# Fitting a helical minibinder to a methylated-DNA–[protein]-cysteine S-methyltransferase

This site mixes prolines and exposed backbone with charged side chains, so a binder has to cover nonpolar patches without stranding polar groups away from water. The target is a methylated-DNA–[protein]-cysteine S-methyltransferase from a Deltaproteobacteria bacterium, and the 70-residue binder meets it with two helices. All structures and outcomes here are a model's predictions, plausible but untested by experiment.

Target sequence: MGFLKKIETAVIPSPLGNIFIEAREGKLSRLRIDVEMEPIAPPKGVLEKAAGELNLYFARRLSRFSVPTTIPEAASEFQIKVWEAMRAIPYGETRTYGELAKMLETSPRAVGGACRRNPIPILTPCHRVVGKNGLGGFSGQWETGVALYQKEELLKLEAATGFVA

Starting binder: MSKEEREKEIKSAEIMIARTARIMRKYIRRMRERRKEGKPPSPDDVEWFITAAKAYGTYFDRYLELLAQQ

Here is the predicted structure of the unmutated complex.
């Protein structure tokens, strides 16, 4: 048993409410939108970079994140493949669950399950994966790592004209 | 972008400007209180002020950009 791994956390304000961010071993590991937590300590190290890029993203001045991320130890190979496929979807574009399912040789339901388990929304853009006839499936929430209204706002942000890199 | 969408984004930027400014004021006040006690500023308080100031600048730039589009 070695030393405990260093975990850092921060909460930052955003147009979608306070955002919780977590880093493990210098890599962003978790993000949650619209938390009831208040800022406790300043973001440091990789969390400072993540906060800066999130602010640029919400100000529509960033379309591609460069902050390093890590994958949960318990993640399946399938989940990893889905999250990687989501990261390949360009800013301002969407793909359907069916399109990703075809590419990954699986079912749309399996893709939706992996999207729901996304640990780092926004940076791993589960909001860019949509249903054939709308933003999500039956409930919306089980098909994405964010609430339906958050998905709508993120897609509106990315769809608006006037982006300046 | 429609006139309605631009107005919503202007208001969102104004809200974020106000929120980040409030954080900056909080940490200046904390540094002031420490100075009254003869203490140097806390490194964490300085870093929070800097973090908030960068965010303020980001949203202020967006705000000016939106105003220029009117």
């Amino acid at each position: 048993m070695g030393f405990l791994k260093k975990i850092e956390t921060a909460v930052i304000p955003s147009p979608l409410g306070n955002i919780f961010i977590e880093a493990r071993e210098g890599k962003l590991s978790r993000l949650r939108i619209d938390v009831e937590m208040e800022p406790i300590a300043p973001p440091k190290g990789v969390l400072e970079k993540a906060a800066g890029e999130l602010n640029l993203y919400f100000a529509r001045r960033l379309s591609r994140f460069s902050v390093p991320t890590t994958i949960p130890e318990a993640a399946s190979e399938f989940q990893i493949k889905v999250w990687e496929a989501m990261r390949a979807i360009p800013y301002g574009e969407t793909r359907t669950y069916g399109e990703l399912a075809k590419m990954l040789e699986t079912s749309p339901r399996a893709v939706g399950g992996a999207c729901r388990r996304n640990p780092i929304p926004i940076l791993t853009p589960c909001h860019r994966v949509v249903g054939k006839n709308g933003l999500g499936g039956f409930s919306g929430q089980w098909e994405t790592g964010v609430a339906l209204y958050q998905k709508e706002e993120l897609l509106k942000l990315e769809a608006a004209t006037g982006f300046v890199a | 972008m429609s006139k309605e969408e631009r107005e919503k984004e202007i208001k969102s930027a104004e809200i974020m400007i106000a929120r980040t400014a409030r954080i900056m004021r909080k940490y200046i006040r904390r540094m002031r209180e420490r100075r009254k006690e003869g203490k140097p500023p806390s490194p964490d308080d300085v870093e929070w002020f800097i973090t908030a100031a960068k965010a303020y600048g980001t949203y202020f730039d967006r705000y000016l950009e939106l105003l220029a589009q009117q």

Substitutions always refer to the binder. Each trial is compared with the current lead, initially the starting sequence.

## The target's N55–R60 and E153–F163 patches

The first trial, T58I, gives a better predicted binder and becomes the current lead. On helix 2, the threonine rests against target L56, while isoleucine reaches target N55 as well. Both side chains are β-branched, so the likely benefit is extra hydrocarbon beside a leucine with little change in shape.

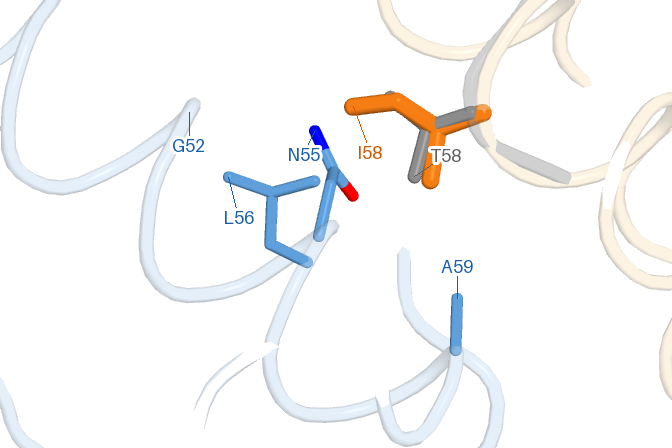
T58I near target N55, L56 and A59, with the old side chain gray, the new one orange and target residues blue. These views use one predicted model apiece and draw its polar contacts as dashes; the description keeps to bonds found in a majority of the models.

K8F+E9S, on helix 1, is expected to hurt and is dropped. Binder K8 forms a salt bridge with target E153, although it sits near the like-charged K156, and binder E9 pairs with target R60. Both bridges disappear. The phenylalanine lies against target E153, but the serine hardly reaches R60, so the new contacts may not repay the loss.

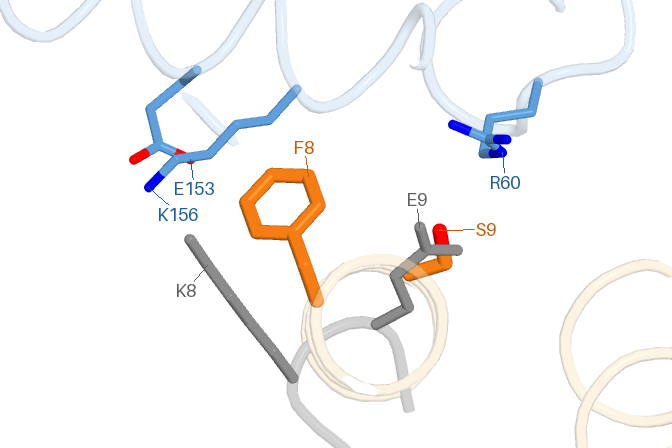
K8F+E9S with target R60, E153 and K156.

E9F alone leaves predicted binding about the same and is not kept. It also gives up the bridge to target R60, but its ring lies against that arginine and target L157. Nonpolar contact seems a fair exchange for the charge pair.

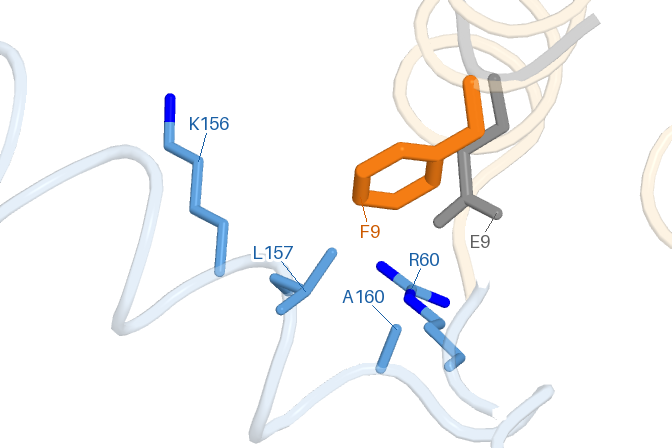
E9F with target R60, K156, L157 and A160.

With A55S, the design is much less likely to bind, by the model, and the alanine stays. This helix 2 residue only grazes target N55, whereas serine hydrogen-bonds to it. The contacts do not explain the loss, though a hydroxyl in a tight spot could cost more in lost hydration than the bond returns.

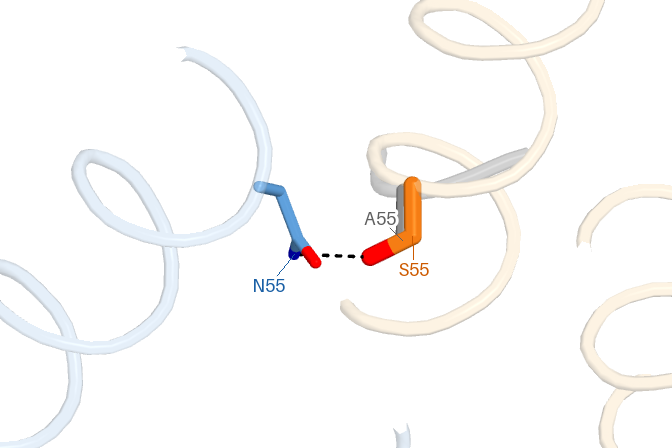
A55S beside target N55.

R62F makes a far better predicted binder, which takes over as the current lead. The arginine lies against target A59 and R60, putting positive charges close together. Phenylalanine keeps the A59 contact and meets target F163, as do binder E65 and L66. Relief of repulsion and added nonpolar contact probably both contribute.

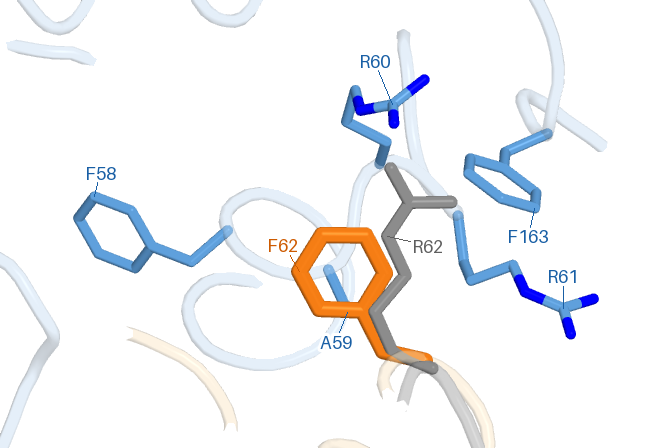
R62F with target F58, A59, R60, R61 and F163.

On that background, K8F+E9F is expected to help, and both substitutions are carried forward. In place of the salt bridges, binder F8 lies along target E153 and K156, while F9 covers target R60, L157 and A160. Long charged side chains have hydrocarbon stems that can support a ring. E9F alone was neutral, but it preceded R62F, so the gain cannot be assigned to F8.

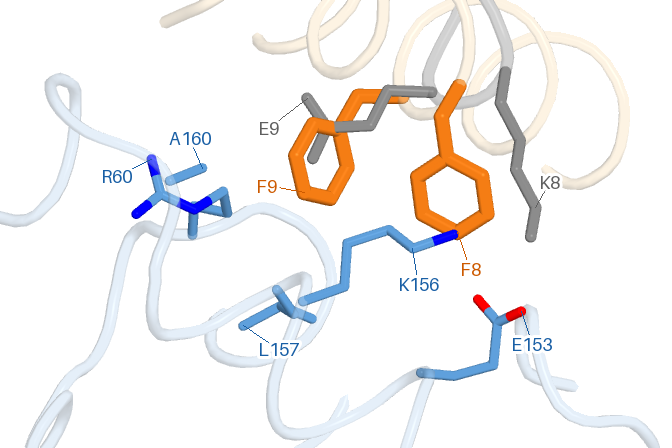
K8F+E9F with target R60, E153, K156, L157 and A160.

## The proline-rich loop and the E153/K156 edge

By the model, R22A+Y27L+T51Q is more likely to bind, and it becomes the current lead. Binder position 22 has no steady target contact before or after, and position 27 loses a faint one with target I40. Q51 keeps the threonine's contact with target P43, adds a hydrogen bond to its backbone and reaches target E48, although binder K54 loses its salt bridge there. A longer side chain finding an exposed carbonyl is a plausible explanation, but the three substitutions are not tested separately.

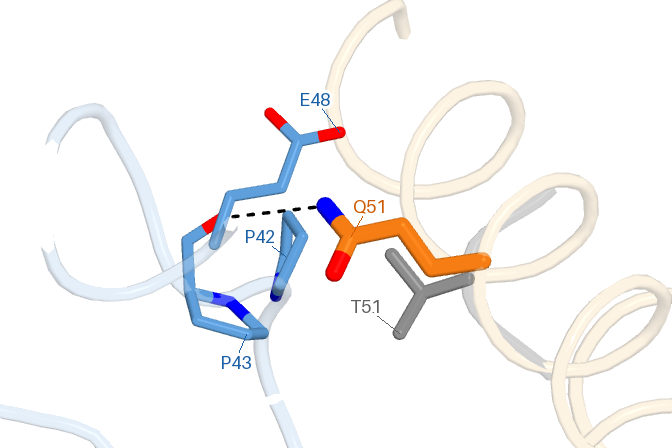
T51Q with target P42, P43 and E48.

E47R makes no clear difference to predicted binding and is set aside. Both side chains touch target P42, and arginine removes a negative charge near target E48. However, it forms no salt bridge, and binder W48 loses its hydrogen bond to the target P39 backbone, which may offset any benefit.

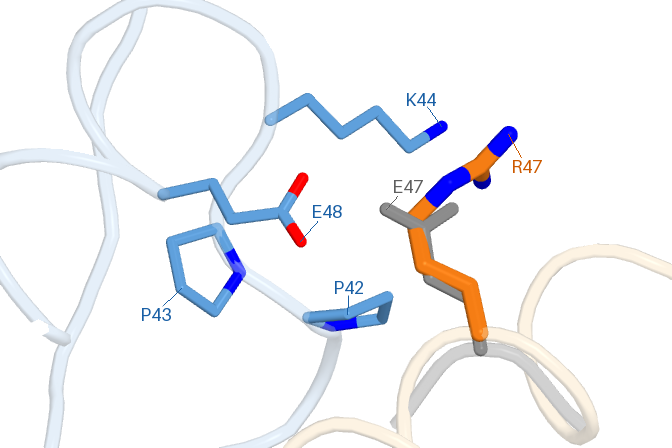
E47R with target P42, P43, K44 and E48.

F8R is about as likely to bind as the current lead, by the model, and is not adopted. The ring's contacts with target E153 and K156 give way to a positive charge near K156. That looks unfavorable, so the unchanged outcome suggests a forgiving position.

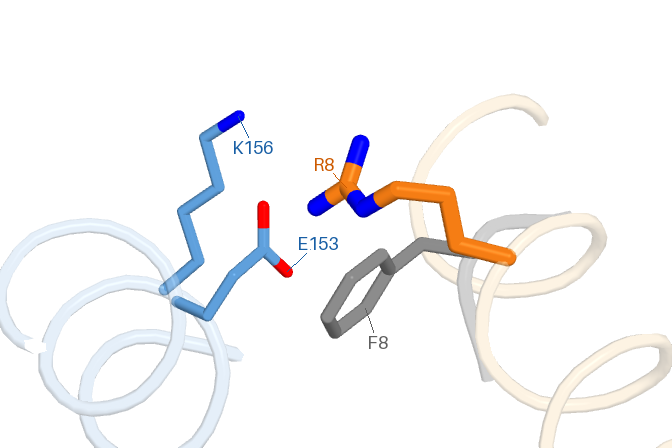
F8R beside target E153 and K156.

W48F is expected neither to help nor to hurt, so tryptophan remains. The indole spreads over target P39, A41, P42 and P43 and hydrogen-bonds to the P39 backbone. Phenylalanine cannot make that bond but still covers target P39 through P42. An aromatic face against the prolines appears to matter more than the hydrogen bond.

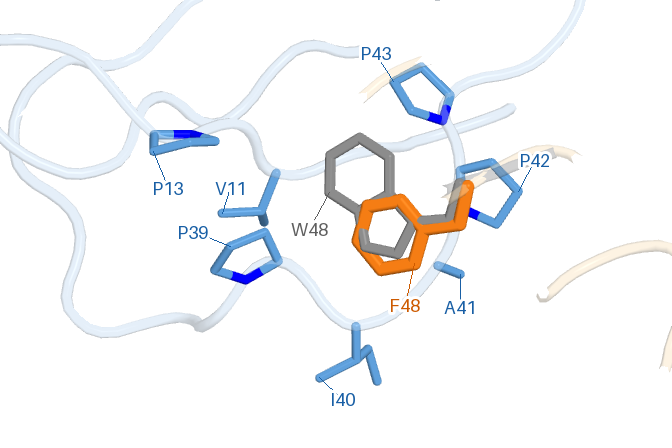
W48F with the target loop from P39 to P43.

## Around target N55 and the E153/K156 edge

Y59E yields a much poorer predicted binder and is discarded. The tyrosine fits against target N55, F58 and A59 and hydrogen-bonds to N55. Glutamate only brushes these residues, and binder I58 also loses contact with N55. The substitution probably leaves a gap while placing a charge on an uncharged patch.

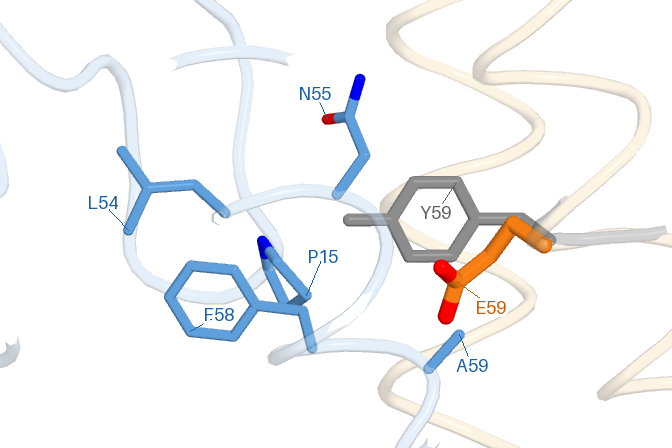
Y59E with target P15, L54, N55, F58 and A59.

For F8Q, predicted binding is essentially unchanged, and the current lead stands. Glutamine makes only marginal contact with target E153 and K156, where the ring lay against both. As with F8R, this argues that the phenylalanine is dispensable.

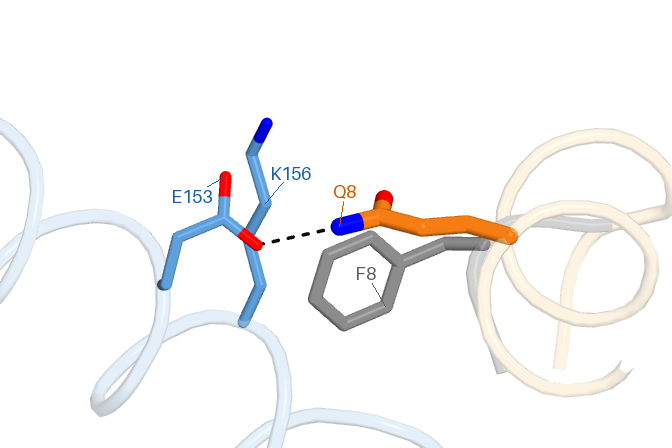
F8Q beside target E153 and K156.

F8R+E47K+Y59F comes out level as a predicted binder and is not taken up. Binder R8 again sits near target K156, while K47 turns the repulsion with target E48 into a salt bridge. Binder F59 loses the hydrogen bond to target N55 but retains the ring contacts. Together with Y59E, this suggests that the ring matters more than the hydroxyl, although the other substitutions could mask a cost.

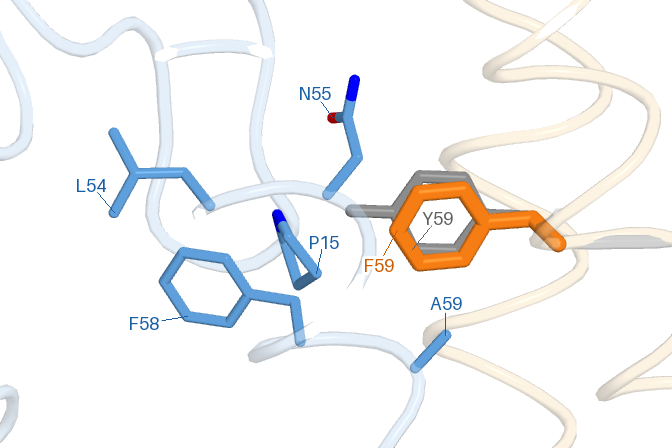
Y59F with target P15, L54, N55, F58 and A59.

F8N+M16Y+I58M is expected to hurt badly, and none of it is kept. Binder N8 makes no lasting target contact, and M58 adds target A59 to the isoleucine's contacts. Binder Y16 covers target P13, S14 and P15 as methionine does, but also hydrogen-bonds to target N55, while binder Y59 loses its own bond there. Crowding around that asparagine is one possible cause, but no single substitution can be blamed.

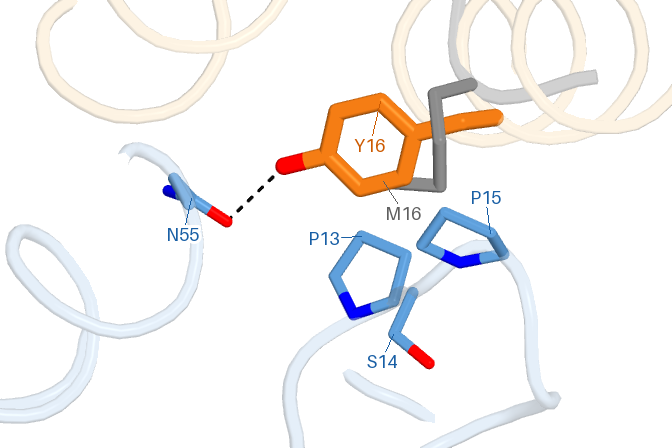
M16Y with target P13, S14, P15 and N55.

## The R60 patch and the P13 strand

E5V+F9E+F62L is a poorer predicted binder and is left behind. Binder position 5 trades contact with target A160 for glancing ones nearby. E9 restores the salt bridge to target R60 but gives up L157 and A160, and binder L62 keeps target A59 while losing R60. The recovered bridge apparently cannot make up for the reduced coverage.

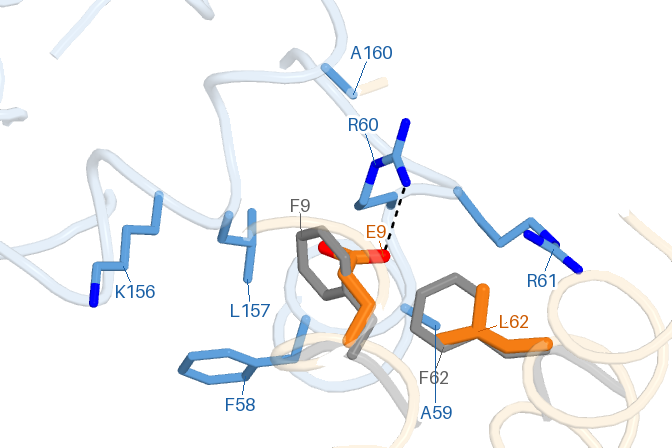
F9E and F62L with target A59, R60, L157 and A160.

The model makes M1S+F8K+I23F far less likely to bind, so the current lead is unchanged. Binder position 1 loses a backbone hydrogen bond to target T161, and K8 regains the bridge to target E153. Binder F23 fails to keep the isoleucine's contact with target P13. Since position 8 tolerates arginine and glutamine, suspicion falls more on the other two substitutions, though neither is isolated.

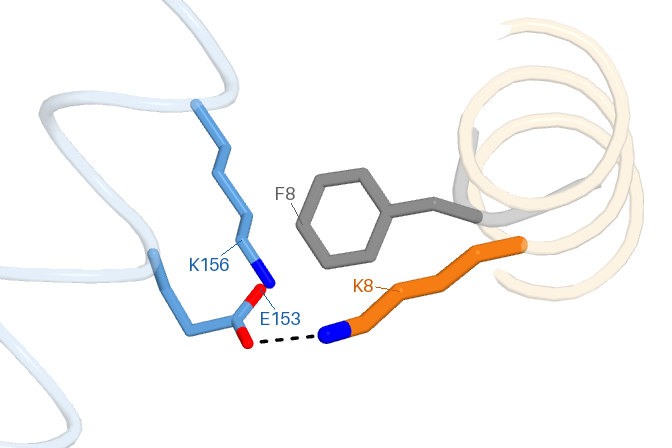
F8K beside target E153 and K156.

R19Y+A55L+F62M is also a much poorer predicted binder and is rejected. In the current lead, R19 lies against target P13 and hydrogen-bonds to the S14 backbone, A55 sits close to target N55, and F62 covers target A59 and R60. The variant has no reliably modelled binding arrangement, so its contacts cannot be interpreted. Leucine may be too bulky where even serine is unfavorable, but that is only a guess.

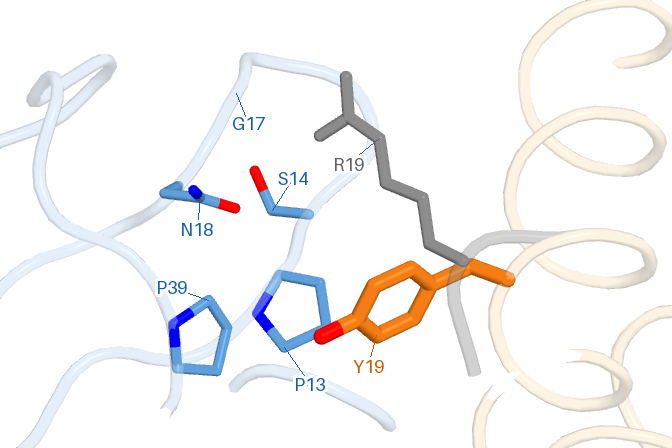
R19Y with target P13, S14, G17, N18 and P39.

## The interface as a whole

The best design carries K8F+E9F+R22A+Y27L+T51Q+T58I+R62F. It is a far better predicted binder than the start, with a confidently modelled interface.

Final binder: MSKEEREFFIKSAEIMIARTAAIMRKLIRRMRERRKEGKPPSPDDVEWFIQAAKAYGIYFDFYLELLAQQ

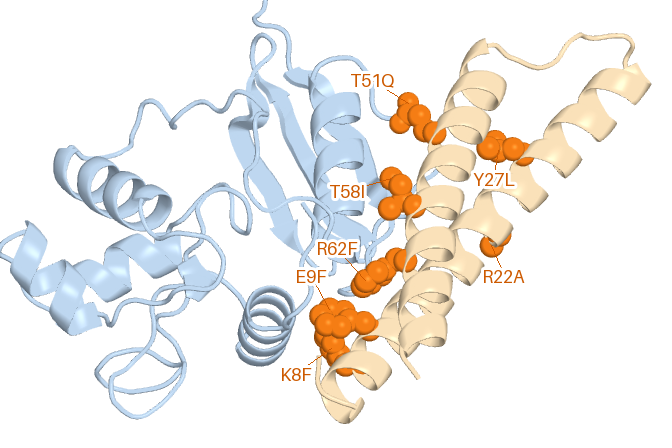
The final complex, with the target pale blue, the binder pale orange and side chains that differ from the start as orange spheres.

The predictions favor nonpolar coverage of the target's N55–R60 patch by helix 2: isoleucine at binder position 58, an aromatic ring at 59 and phenylalanine at 62, with alanine kept at 55. On helix 1, phenylalanine at 9 suits target R60, L157 and A160, although its support comes from combined substitutions.

The proline-rich loop is served by either tryptophan or phenylalanine at binder position 48, and probably by glutamine at 51 reaching the backbone. Binder M16, R19 and I23 around target P13 are sensible to retain, though they are only ever changed alongside other residues. Positions 8 and 47 accept several kinds of side chain.

The model disfavors serine at binder position 55, glutamate at 59 and arginine at 62 next to target R60. An added hydrogen bond or salt bridge is no assurance of better predicted binding here, especially when nonpolar contact is lost to make it.